# Shaping a nanobody against the Rubritalea SOUL heme-binding protein

A tryptophan set among prolines in a loop is the most distinctive residue of this site on the SOUL heme-binding protein from Rubritalea. The binder facing it is a nanobody, with binding loops called CDR1, CDR2 and CDR3. Nothing here is measured in the laboratory: structures and binding effects alike are computed predictions.

Target sequence: MKRVTKWIVSGMGLLGLTLFATMTASAIEKPEFEQLVKDGKMEVRKYAKIHIVSTSMEQEGQRNSAFRKLANYIGKGNEKQQKIKMTAPVIVDHSQKKDKADGAKVTMSFVVPKKVVEAGIPEPTDPDVKLSVIEGGKYAVTSFMNSNSEKARQEAITELRAWIKEKGYKEKGEPSFAFYNPPWIPQALRTNEVWIEID

Starting nanobody: QVQLQESGGGLVQPGGSLRLSCAASGFTFSDHPMSWVRQAPGEGREWVSSIDDDGDNTWYADSVKGRFTIARDNVKNTLYLLMDSLKSDDTAVYYCAKHDVPGPFDVTTYWGQGTQVTVSS

A model of the two together, with the target as the first chain:
Amino acid sequence: MKRVTKWIVSGMGLLGLTLFATMTASAIEKPEFEQLVKDGKMEVRKYAKIHIVSTSMEQEGQRNSAFRKLANYIGKGNEKQQKIKMTAPVIVDHSQKKDKADGAKVTMSFVVPKKVVEAGIPEPTDPDVKLSVIEGGKYAVTSFMNSNSEKARQEAITELRAWIKEKGYKEKGEPSFAFYNPPWIPQALRTNEVWIEID
Amino acid sequence: QVQLQESGGGLVQPGGSLRLSCAASGFTFSDHPMSWVRQAPGEGREWVSSIDDDGDNTWYADSVKGRFTIARDNVKNTLYLLMDSLKSDDTAVYYCAKHDVPGPFDVTTYWGQGTQVTVSS
């Protein structure tokens, strides 16, 4: 649903005043991409470089702490004390590199809005929050609904990897998850994605 | 203490309009996303619409898109639902809901008392 601000002549005629949609909500900002392939719910997308703000968590169960650190950064926890608008998606990556504590690291990232990138991204005041980038490239993507559960995530990964192999693509990294909807939207109506970079 | 008081319900004919209000107190209203949820007789709760803390983003159930409009007034600490082109299927108790979001996967929801909307010919 990419055209939230222009509900043109819908042909429904409800309200009778579609031309006066002065209360249309603006769409939440998302990274732009070029769709290279569309095959049902499977896609290949080309992304330019994506600027992100990230924090790592020692264990999966620390997602709330990571989210709060990033929310604080966009609230005013930066050198300019600048309030930054929330974007989508929230990106969650697994690192295979182990730290000193013998645990897998999980990284949560917010996408930096384009206007903030152009104006200069303010430095975080929290040393656990870092500015970084997702390098441009090609990504195989599939969506799954209704759950952030481990089962739903694993099924989505399995399906996407089978599709990647069927198409002859080569994987370049571990799966990442992209969560597009705020938690107050019912889980059955949420759209979540798995991203795997490919050659 | 979180307090949410809905008002503006009533009896209306099909095709009619109503405006629901939810007066909020006991928290910083402008810091919280809000929703409308309804419950028809003998049914479970059905999400209707949500709005983020500053009102820049809104969400609607497919059943009400193009007919209902959610809005907020952060000066008056009031949430609104403008309901147009009402149908009999819209008959329900409508609840105002406040969301606390401690993380991207966690939400705690506080509910109002509800206001009855009845659409009948």

Numbering is sequential along each chain and follows no antibody scheme. The target's loop tryptophan is Trp184, and at the start it touches the binder's Pro33, Trp59, His99 and Val101. Each design edits the baseline, meaning the best design so far.

## G103Y

What happens when Gly103 in CDR3 becomes tyrosine? Predicted affinity falls, and the edit is dropped. The glycine only grazes the target's Asn64, Phe67 and Pro183, while the tyrosine design cannot be placed reliably. The ring may lack room, or the loop may need glycine's flexibility.

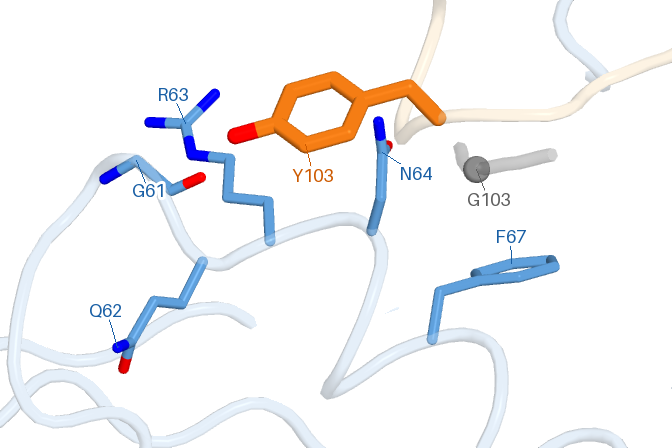
G103Y laid onto the earlier pose near target Arg63, Asn64 and Phe67, with the old side chain gray, the new one orange and target residues blue. In every panel, a dashed line is a polar contact in that particular model; some don't hold up in repeat predictions, and the text doesn't count them.

## D56F and D106A

How does the binder fare with phenylalanine for Asp56 in CDR2 and alanine for Asp106 in CDR3? It loses predicted affinity, so the baseline stands. Asp56 forms a salt bridge with target Lys85 and a backbone hydrogen bond to Ser26, while Asp106 hydrogen-bonds to target Asn64. Neither new side chain can make polar bonds, but without a dependable pose or separate tests, the cause is uncertain.

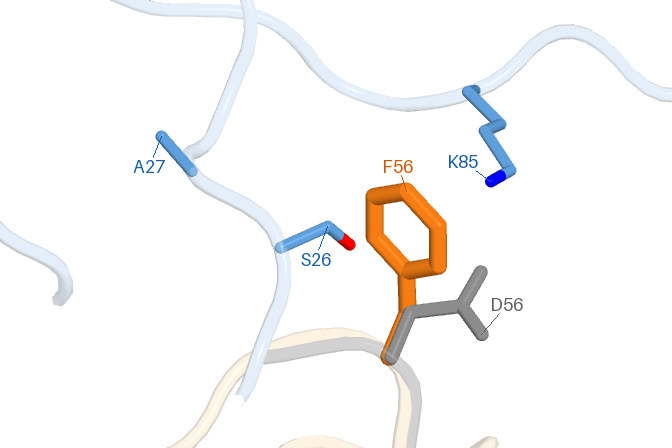
D56F laid onto the earlier pose beside target Ser26, Ala27 and Lys85.

## N57W

What does tryptophan do in place of Asn57 in CDR2? Predicted affinity holds about level, and the edit is not kept. The asparagine brushes target Ser26, Ala27 and Ile28, whereas the tryptophan rests against the last two. The pose shifts, and binder Phe105 gains a backbone hydrogen bond to target Asn148. More contact does not automatically make a better design.

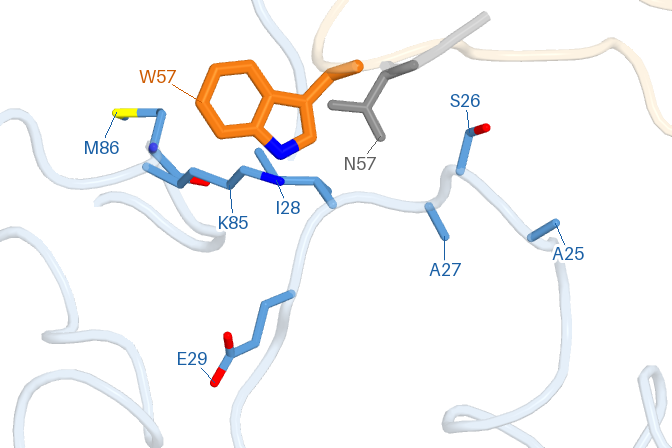
N57W with target Ser26, Ala27, Ile28 and Lys85.

## D56E and P104Y

What if Asp56 lengthens to glutamate while Pro104 in CDR3 becomes tyrosine? Predicted affinity rises, and both edits enter the baseline.

The proline leans on target Phe67. In a shifted pose, the tyrosine also reaches Phe179 and Pro183, hydrogen-bonds to the backbone of Asn181 and makes a backbone hydrogen bond to Asn64. A ring with a polar tip suits this mix of nonpolar side chains and available backbone. Glu56, meanwhile, loses the aspartate's bonds and only skims target Lys85. The contacts point to the tyrosine, though the pairing leaves that unproven.

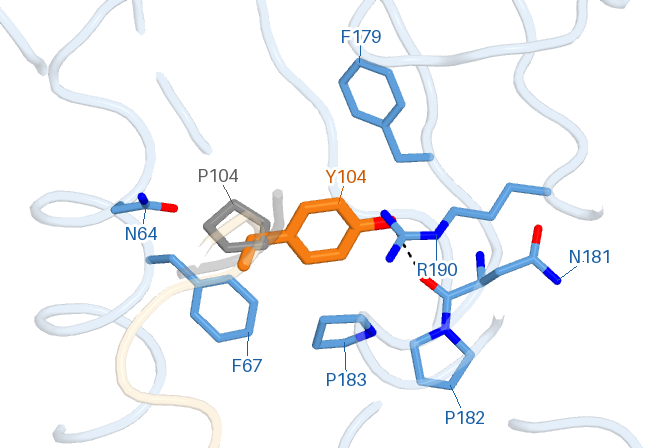
P104Y among target Asn64, Phe67, Phe179, Asn181 and Pro183.

## P33A and F105W

Where do alanine for Pro33 in CDR1 and tryptophan for Phe105 in CDR3 lead? To a rise in predicted affinity, so both carry forward.

Ala33 keeps the proline's contact with target Trp184. Trp105 retains the packing against target Arg63 and Asn148 and the backbone bond to Asn64, adding contact with Met108 and Phe179 and a hydrogen bond to Asn148. Binder Glu56 also picks up a backbone bond to target Ser26. Tryptophan's broader ring and NH donor plausibly help, although the alanine may contribute too.

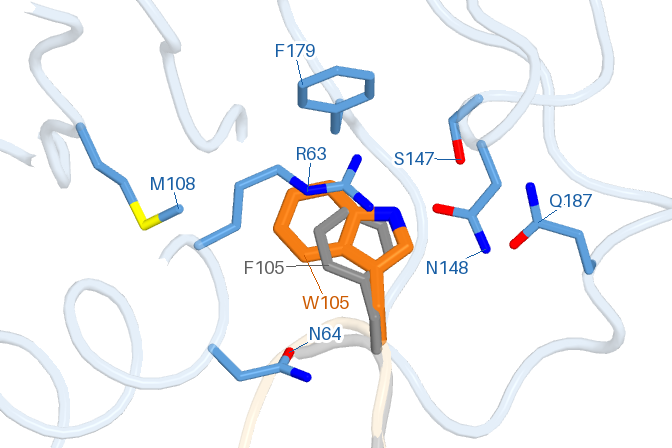
F105W among target Arg63, Met108, Asn148 and Phe179.

## V101D and Y104K

How does CDR3 take aspartate at 101 and lysine at 104? Predicted affinity falls sharply, and neither stays. In the baseline, Val101 touches target Pro183, and Tyr104 lies against Phe67, Phe179 and Pro183. No trustworthy pose emerges after the edits. Burying charges on this nonpolar surface is probably costly, since they must shed water with little in return.

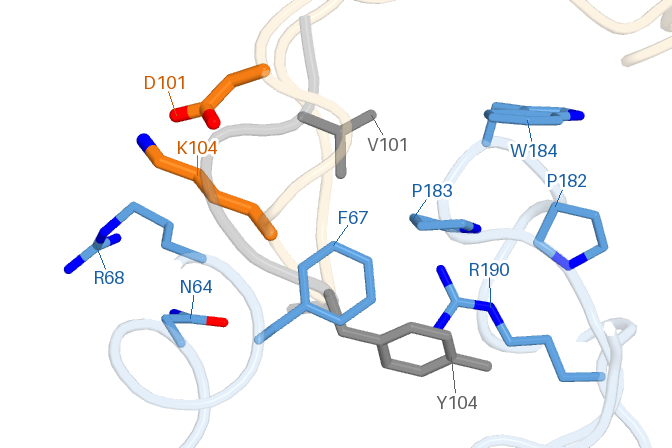
Y104K and V101D laid onto the earlier pose near target Phe67, Pro183 and Trp184.

## G55D and E56S

What comes of moving a negative charge along CDR2, with aspartate at 55 and serine at 56? A large fall in predicted affinity rules the pair out. Position 55 has no lasting target contact before or after. Ser56 still touches target Lys85 but lacks the backbone bond to Ser26, and as the pose moves, binder Asp54 loses its salt bridge to Lys85. The exact placement of the acid seems to matter.

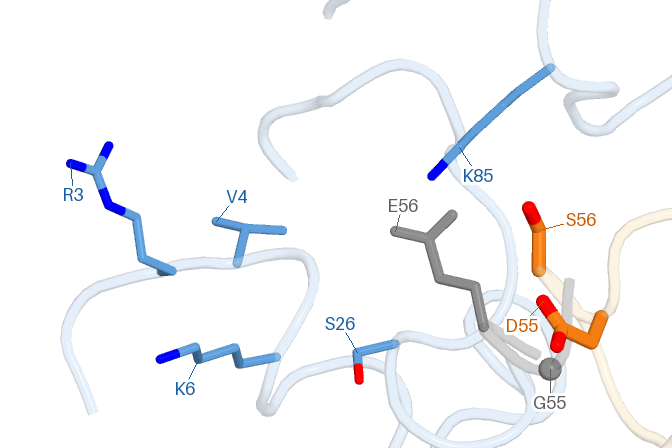
E56S and G55D with target Lys6, Ser26 and Lys85.

## S50T and D52Q

What is the effect of threonine for Ser50 and glutamine for Asp52, both in CDR2? Predicted affinity falls steeply, leaving the baseline unchanged. Ser50 lightly touches target Trp184 and Ile185, and Asp52 forms a salt bridge with Lys85. The new design has no reliable placement. Neutral glutamine cannot replace that bridge, and threonine's extra methyl might crowd the target loop.

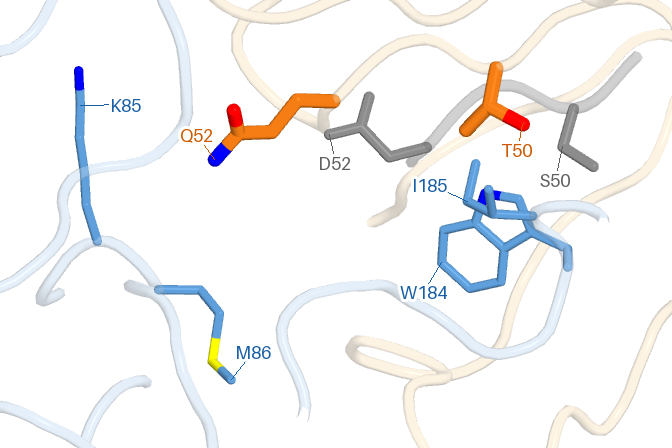
S50T and D52Q with target Lys85, Met86, Trp184 and Ile185.

## A33F and P102W

What follows from phenylalanine at 33 in CDR1 and tryptophan at 102 in CDR3? Predicted affinity falls a long way, and both are discarded. Ala33 sits against target Trp184, and Pro102 makes a backbone hydrogen bond to Arg68. Either ring could be too bulky, but the pose is too uncertain to show which.

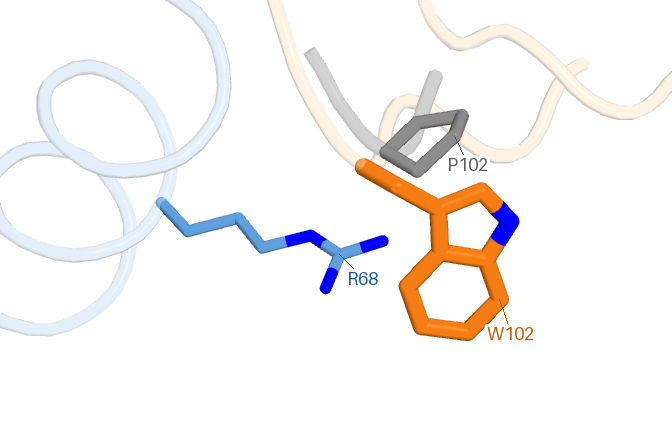
P102W beside target Arg68.

## S50K and E56D

What if Ser50 becomes lysine and Glu56 returns to aspartate? The fall in predicted affinity is large, so the baseline remains. Ser50 lies at the edge of target Trp184 and Ile185, while Glu56 meets Ser26 and Lys85. The edited binder finds no convincing pose. Since aspartate at 56 pairs with Lys85 in the starting design, suspicion rests on the long, positive lysine.

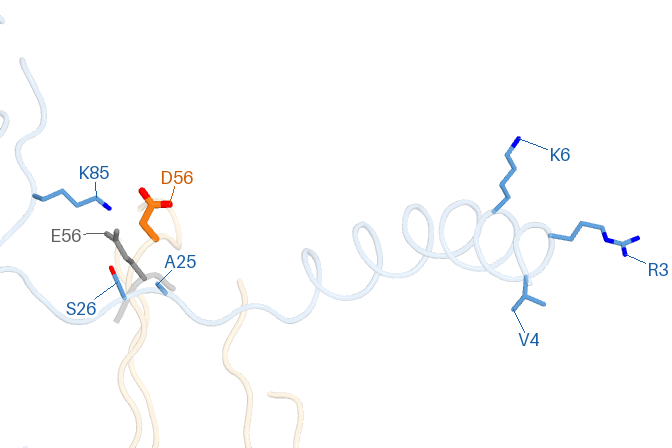
E56D with target Lys6, Ala25, Ser26 and Lys85.

## E56R

How does arginine alone fare at 56? Predicted affinity falls, and glutamate stays. The glutamate lies against target Lys85 and makes a backbone bond to Ser26. Arginine loses that bond and brings its positive charge close to the lysine's, making repulsion the likely explanation.

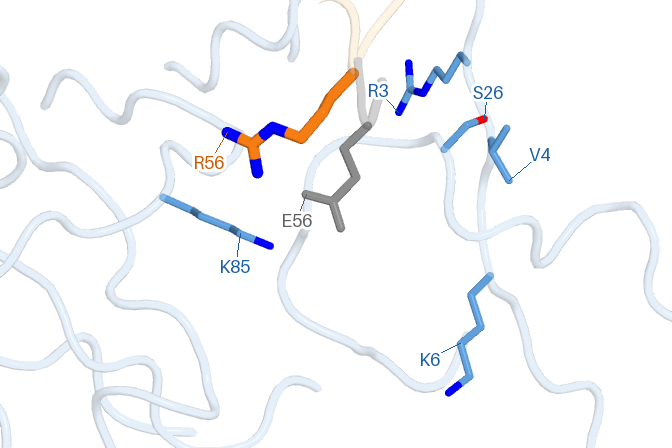
E56R with target Lys6, Ser26 and Lys85.

## D54V and V101W

What do valine for Asp54 in CDR2 and tryptophan for Val101 in CDR3 bring? They bring a steep fall in predicted affinity and are set aside. Trp101 extends the valine's contact with target Pro183 to Phe67 and Trp184, but Val54 gives up the salt bridge to Lys85. The binder also moves, breaking Asp53's bridge to target Lys83 and Pro102's backbone bond to target Arg68. The added packing apparently cannot repay these polar losses.

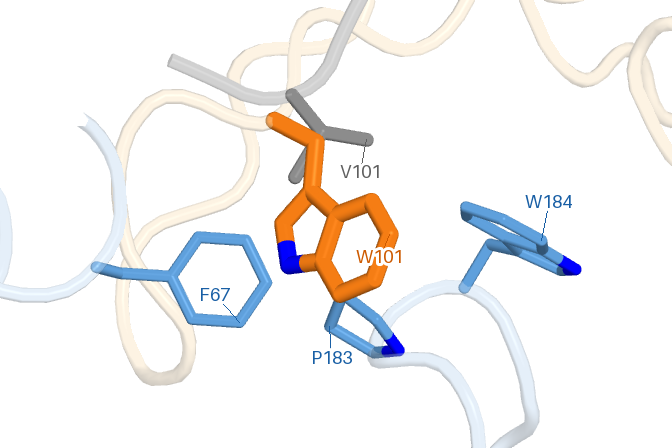
V101W with target Phe67, Pro183 and Trp184.

## D52R

What happens when Asp52 alone becomes arginine? Predicted affinity falls heavily, so aspartate is retained. Arginine trades the salt bridge with target Lys85 for contact with Ile74 and a hydrogen bond to the backbone of Ile84. In the altered pose, binder Asp53 and Asp54 lose their bridges to Lys83 and Lys85, and Glu56 loses its backbone bond to target Ser26. One reversed charge appears to unsettle the whole acidic stretch.

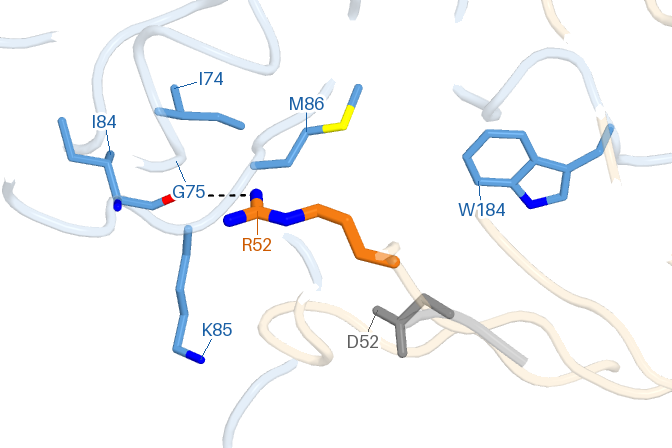
D52R with target Ile74, Ile84 and Lys85.

## A33W and W59I

How does the design respond to tryptophan at 33 in CDR1 and isoleucine for Trp59 in CDR2? Its predicted affinity falls, and neither edit is adopted. Trp33 keeps the alanine's contact with target Trp184 and adds Pro182, but Ile59 holds only Pro182, letting go of Trp184 and Ile185. The pose changes and new contacts appear, including a hydrogen bond from binder Ser50 to Trp184. These gains may not make up for the broad ring lost at 59.

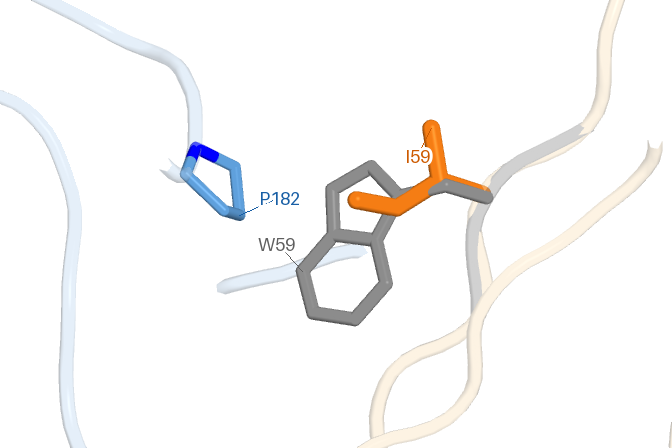
W59I beside target Pro182, with the old binder laid onto the new pose.

## E56D and V107I

What about aspartate at 56 together with isoleucine for Val107 in CDR3? Predicted affinity is essentially unchanged, and the baseline stays. Asp56 keeps the glutamate's contacts and adds a salt bridge to target Lys85, while position 107 exchanges target Pro183 for Trp184. Either acid seems acceptable at 56, which strengthens the earlier suspicion of lysine at 50.

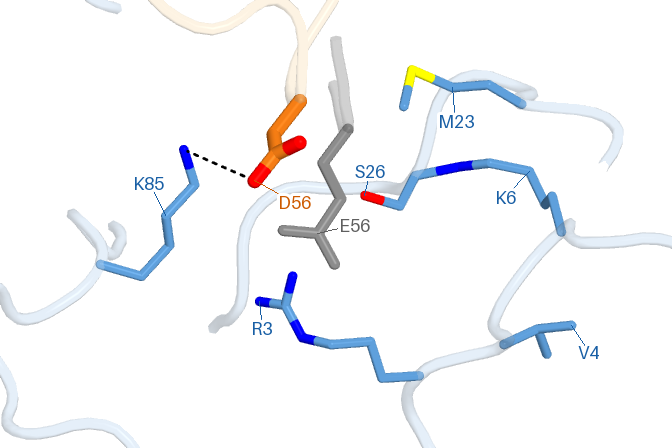
E56D with target Met23, Ser26 and Lys85.

## P102I

What does isoleucine do in place of Pro102 in CDR3? Predicted affinity rises sharply, making this the new baseline.

The residue's own contact, a backbone hydrogen bond to target Arg68, is unchanged and does not explain the gain. The differences lie elsewhere: binder Trp59 reaches target Ile28, Tyr104 gains a backbone bond to target Arg190, and Trp105 meets target Ser147. Proline's ring restricts the backbone, so a replacement of moderate size may let the loop settle more closely.

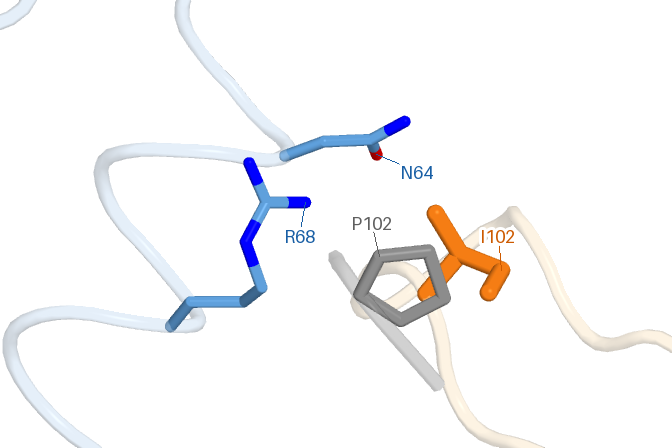
P102I with target Asn64 and Arg68.

## W59L and V107L

What results from leucine at both 59 and 107? Predicted affinity falls far below the baseline's, and both are dropped. Trp59 spans target Ile28, Pro182, Trp184 and Ile185, whereas Leu59 reaches only Ile185. Leu107 keeps target Pro183 and adds Trp184. The shifted pose gains some bonds, but binder Glu56 loses its bridge to Lys85, and Tyr104 its packing against target Asn181 and Pro183. As with isoleucine, the smaller side chain at 59 is the likelier cause.

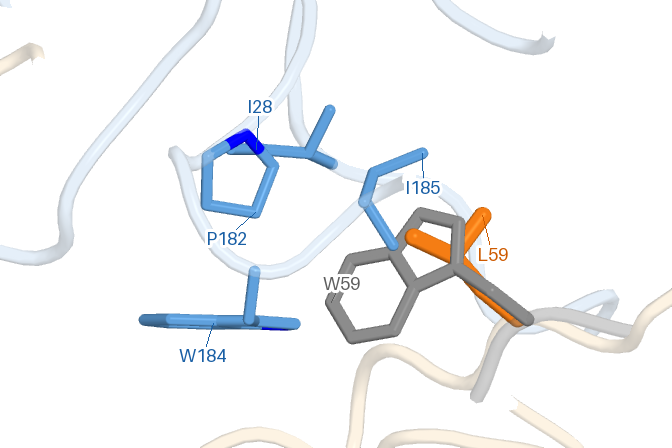
W59L with target Ile28, Pro182, Trp184 and Ile185.

## W59R and D106N

How do arginine at 59 and asparagine at 106 compare with the baseline? Predicted affinity falls greatly, and neither is kept. Of the tryptophan's partners, Arg59 retains only target Ile185, and Asn106 merely brushes target Asn64, where aspartate makes a hydrogen bond. The pose slides, costing binder Tyr104 its packing against Asn181 and Pro183 and its backbone bond to Arg190. A flexible, charged chain probably suits this nonpolar patch poorly, though the lost bond at 106 may also count.

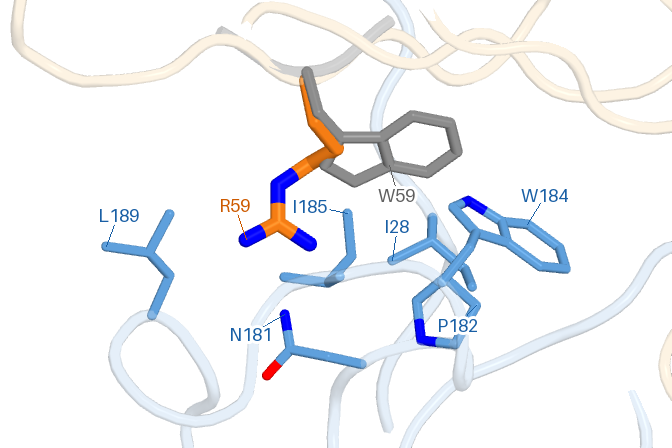
W59R with target Ile28, Pro182, Trp184 and Ile185.

## What this target wants from a binder

The best design carries P33A, D56E, P102I, P104Y and F105W. Its predicted affinity is far above the starting nanobody's, and its interface is modelled with confidence.

Final sequence: QVQLQESGGGLVQPGGSLRLSCAASGFTFSDHAMSWVRQAPGEGREWVSSIDDDGENTWYADSVKGRFTIARDNVKNTLYLLMDSLKSDDTAVYYCAKHDVIGYWDVTTYWGQGTQVTVSS

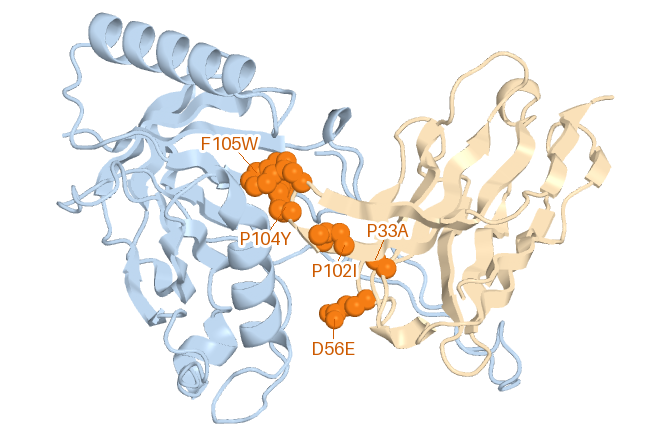
The whole final complex, with the target pale blue, the binder pale orange and side chains that differ from the start as orange spheres.

The predictions favor broad, largely nonpolar cover for the target loop around Trp184. Binder Trp59 spans that loop and target Ile28, framework Trp47 covers target Ile185, Pro186 and Leu189, and binder Ala33, His99, Val101 and Val107 complete the fit around Pro183 and Trp184.

In CDR3, they favor isoleucine at 102, the only gain traced to a single edit, and aromatics that can also hydrogen-bond at 104 and 105. Tyr104 lies against target Phe67, Val90 and Phe179 and bonds to the backbone of Asn181. Trp105 meets target Arg63, Asn148 and Phe179 and, in the final model, bonds to Ser147. Beside it, Asp106 holds target Asn64.

In CDR2, they favor acids facing the target's lysines. Asp53 pairs with Lys83 and Glu56 with Lys85, and the aspartates at 52 and 54 appear worth keeping.

The clearest things to avoid are arginine at 52 or 56 and tyrosine at 103, each of which lowers predicted affinity alone. Paired edits argue, less directly, against replacing Trp59, placing charges at 50, 101 or 104, and putting large rings at 33, 101 or 102. Across these designs, the predictions favor extra packing mainly when the rest of the interface survives it.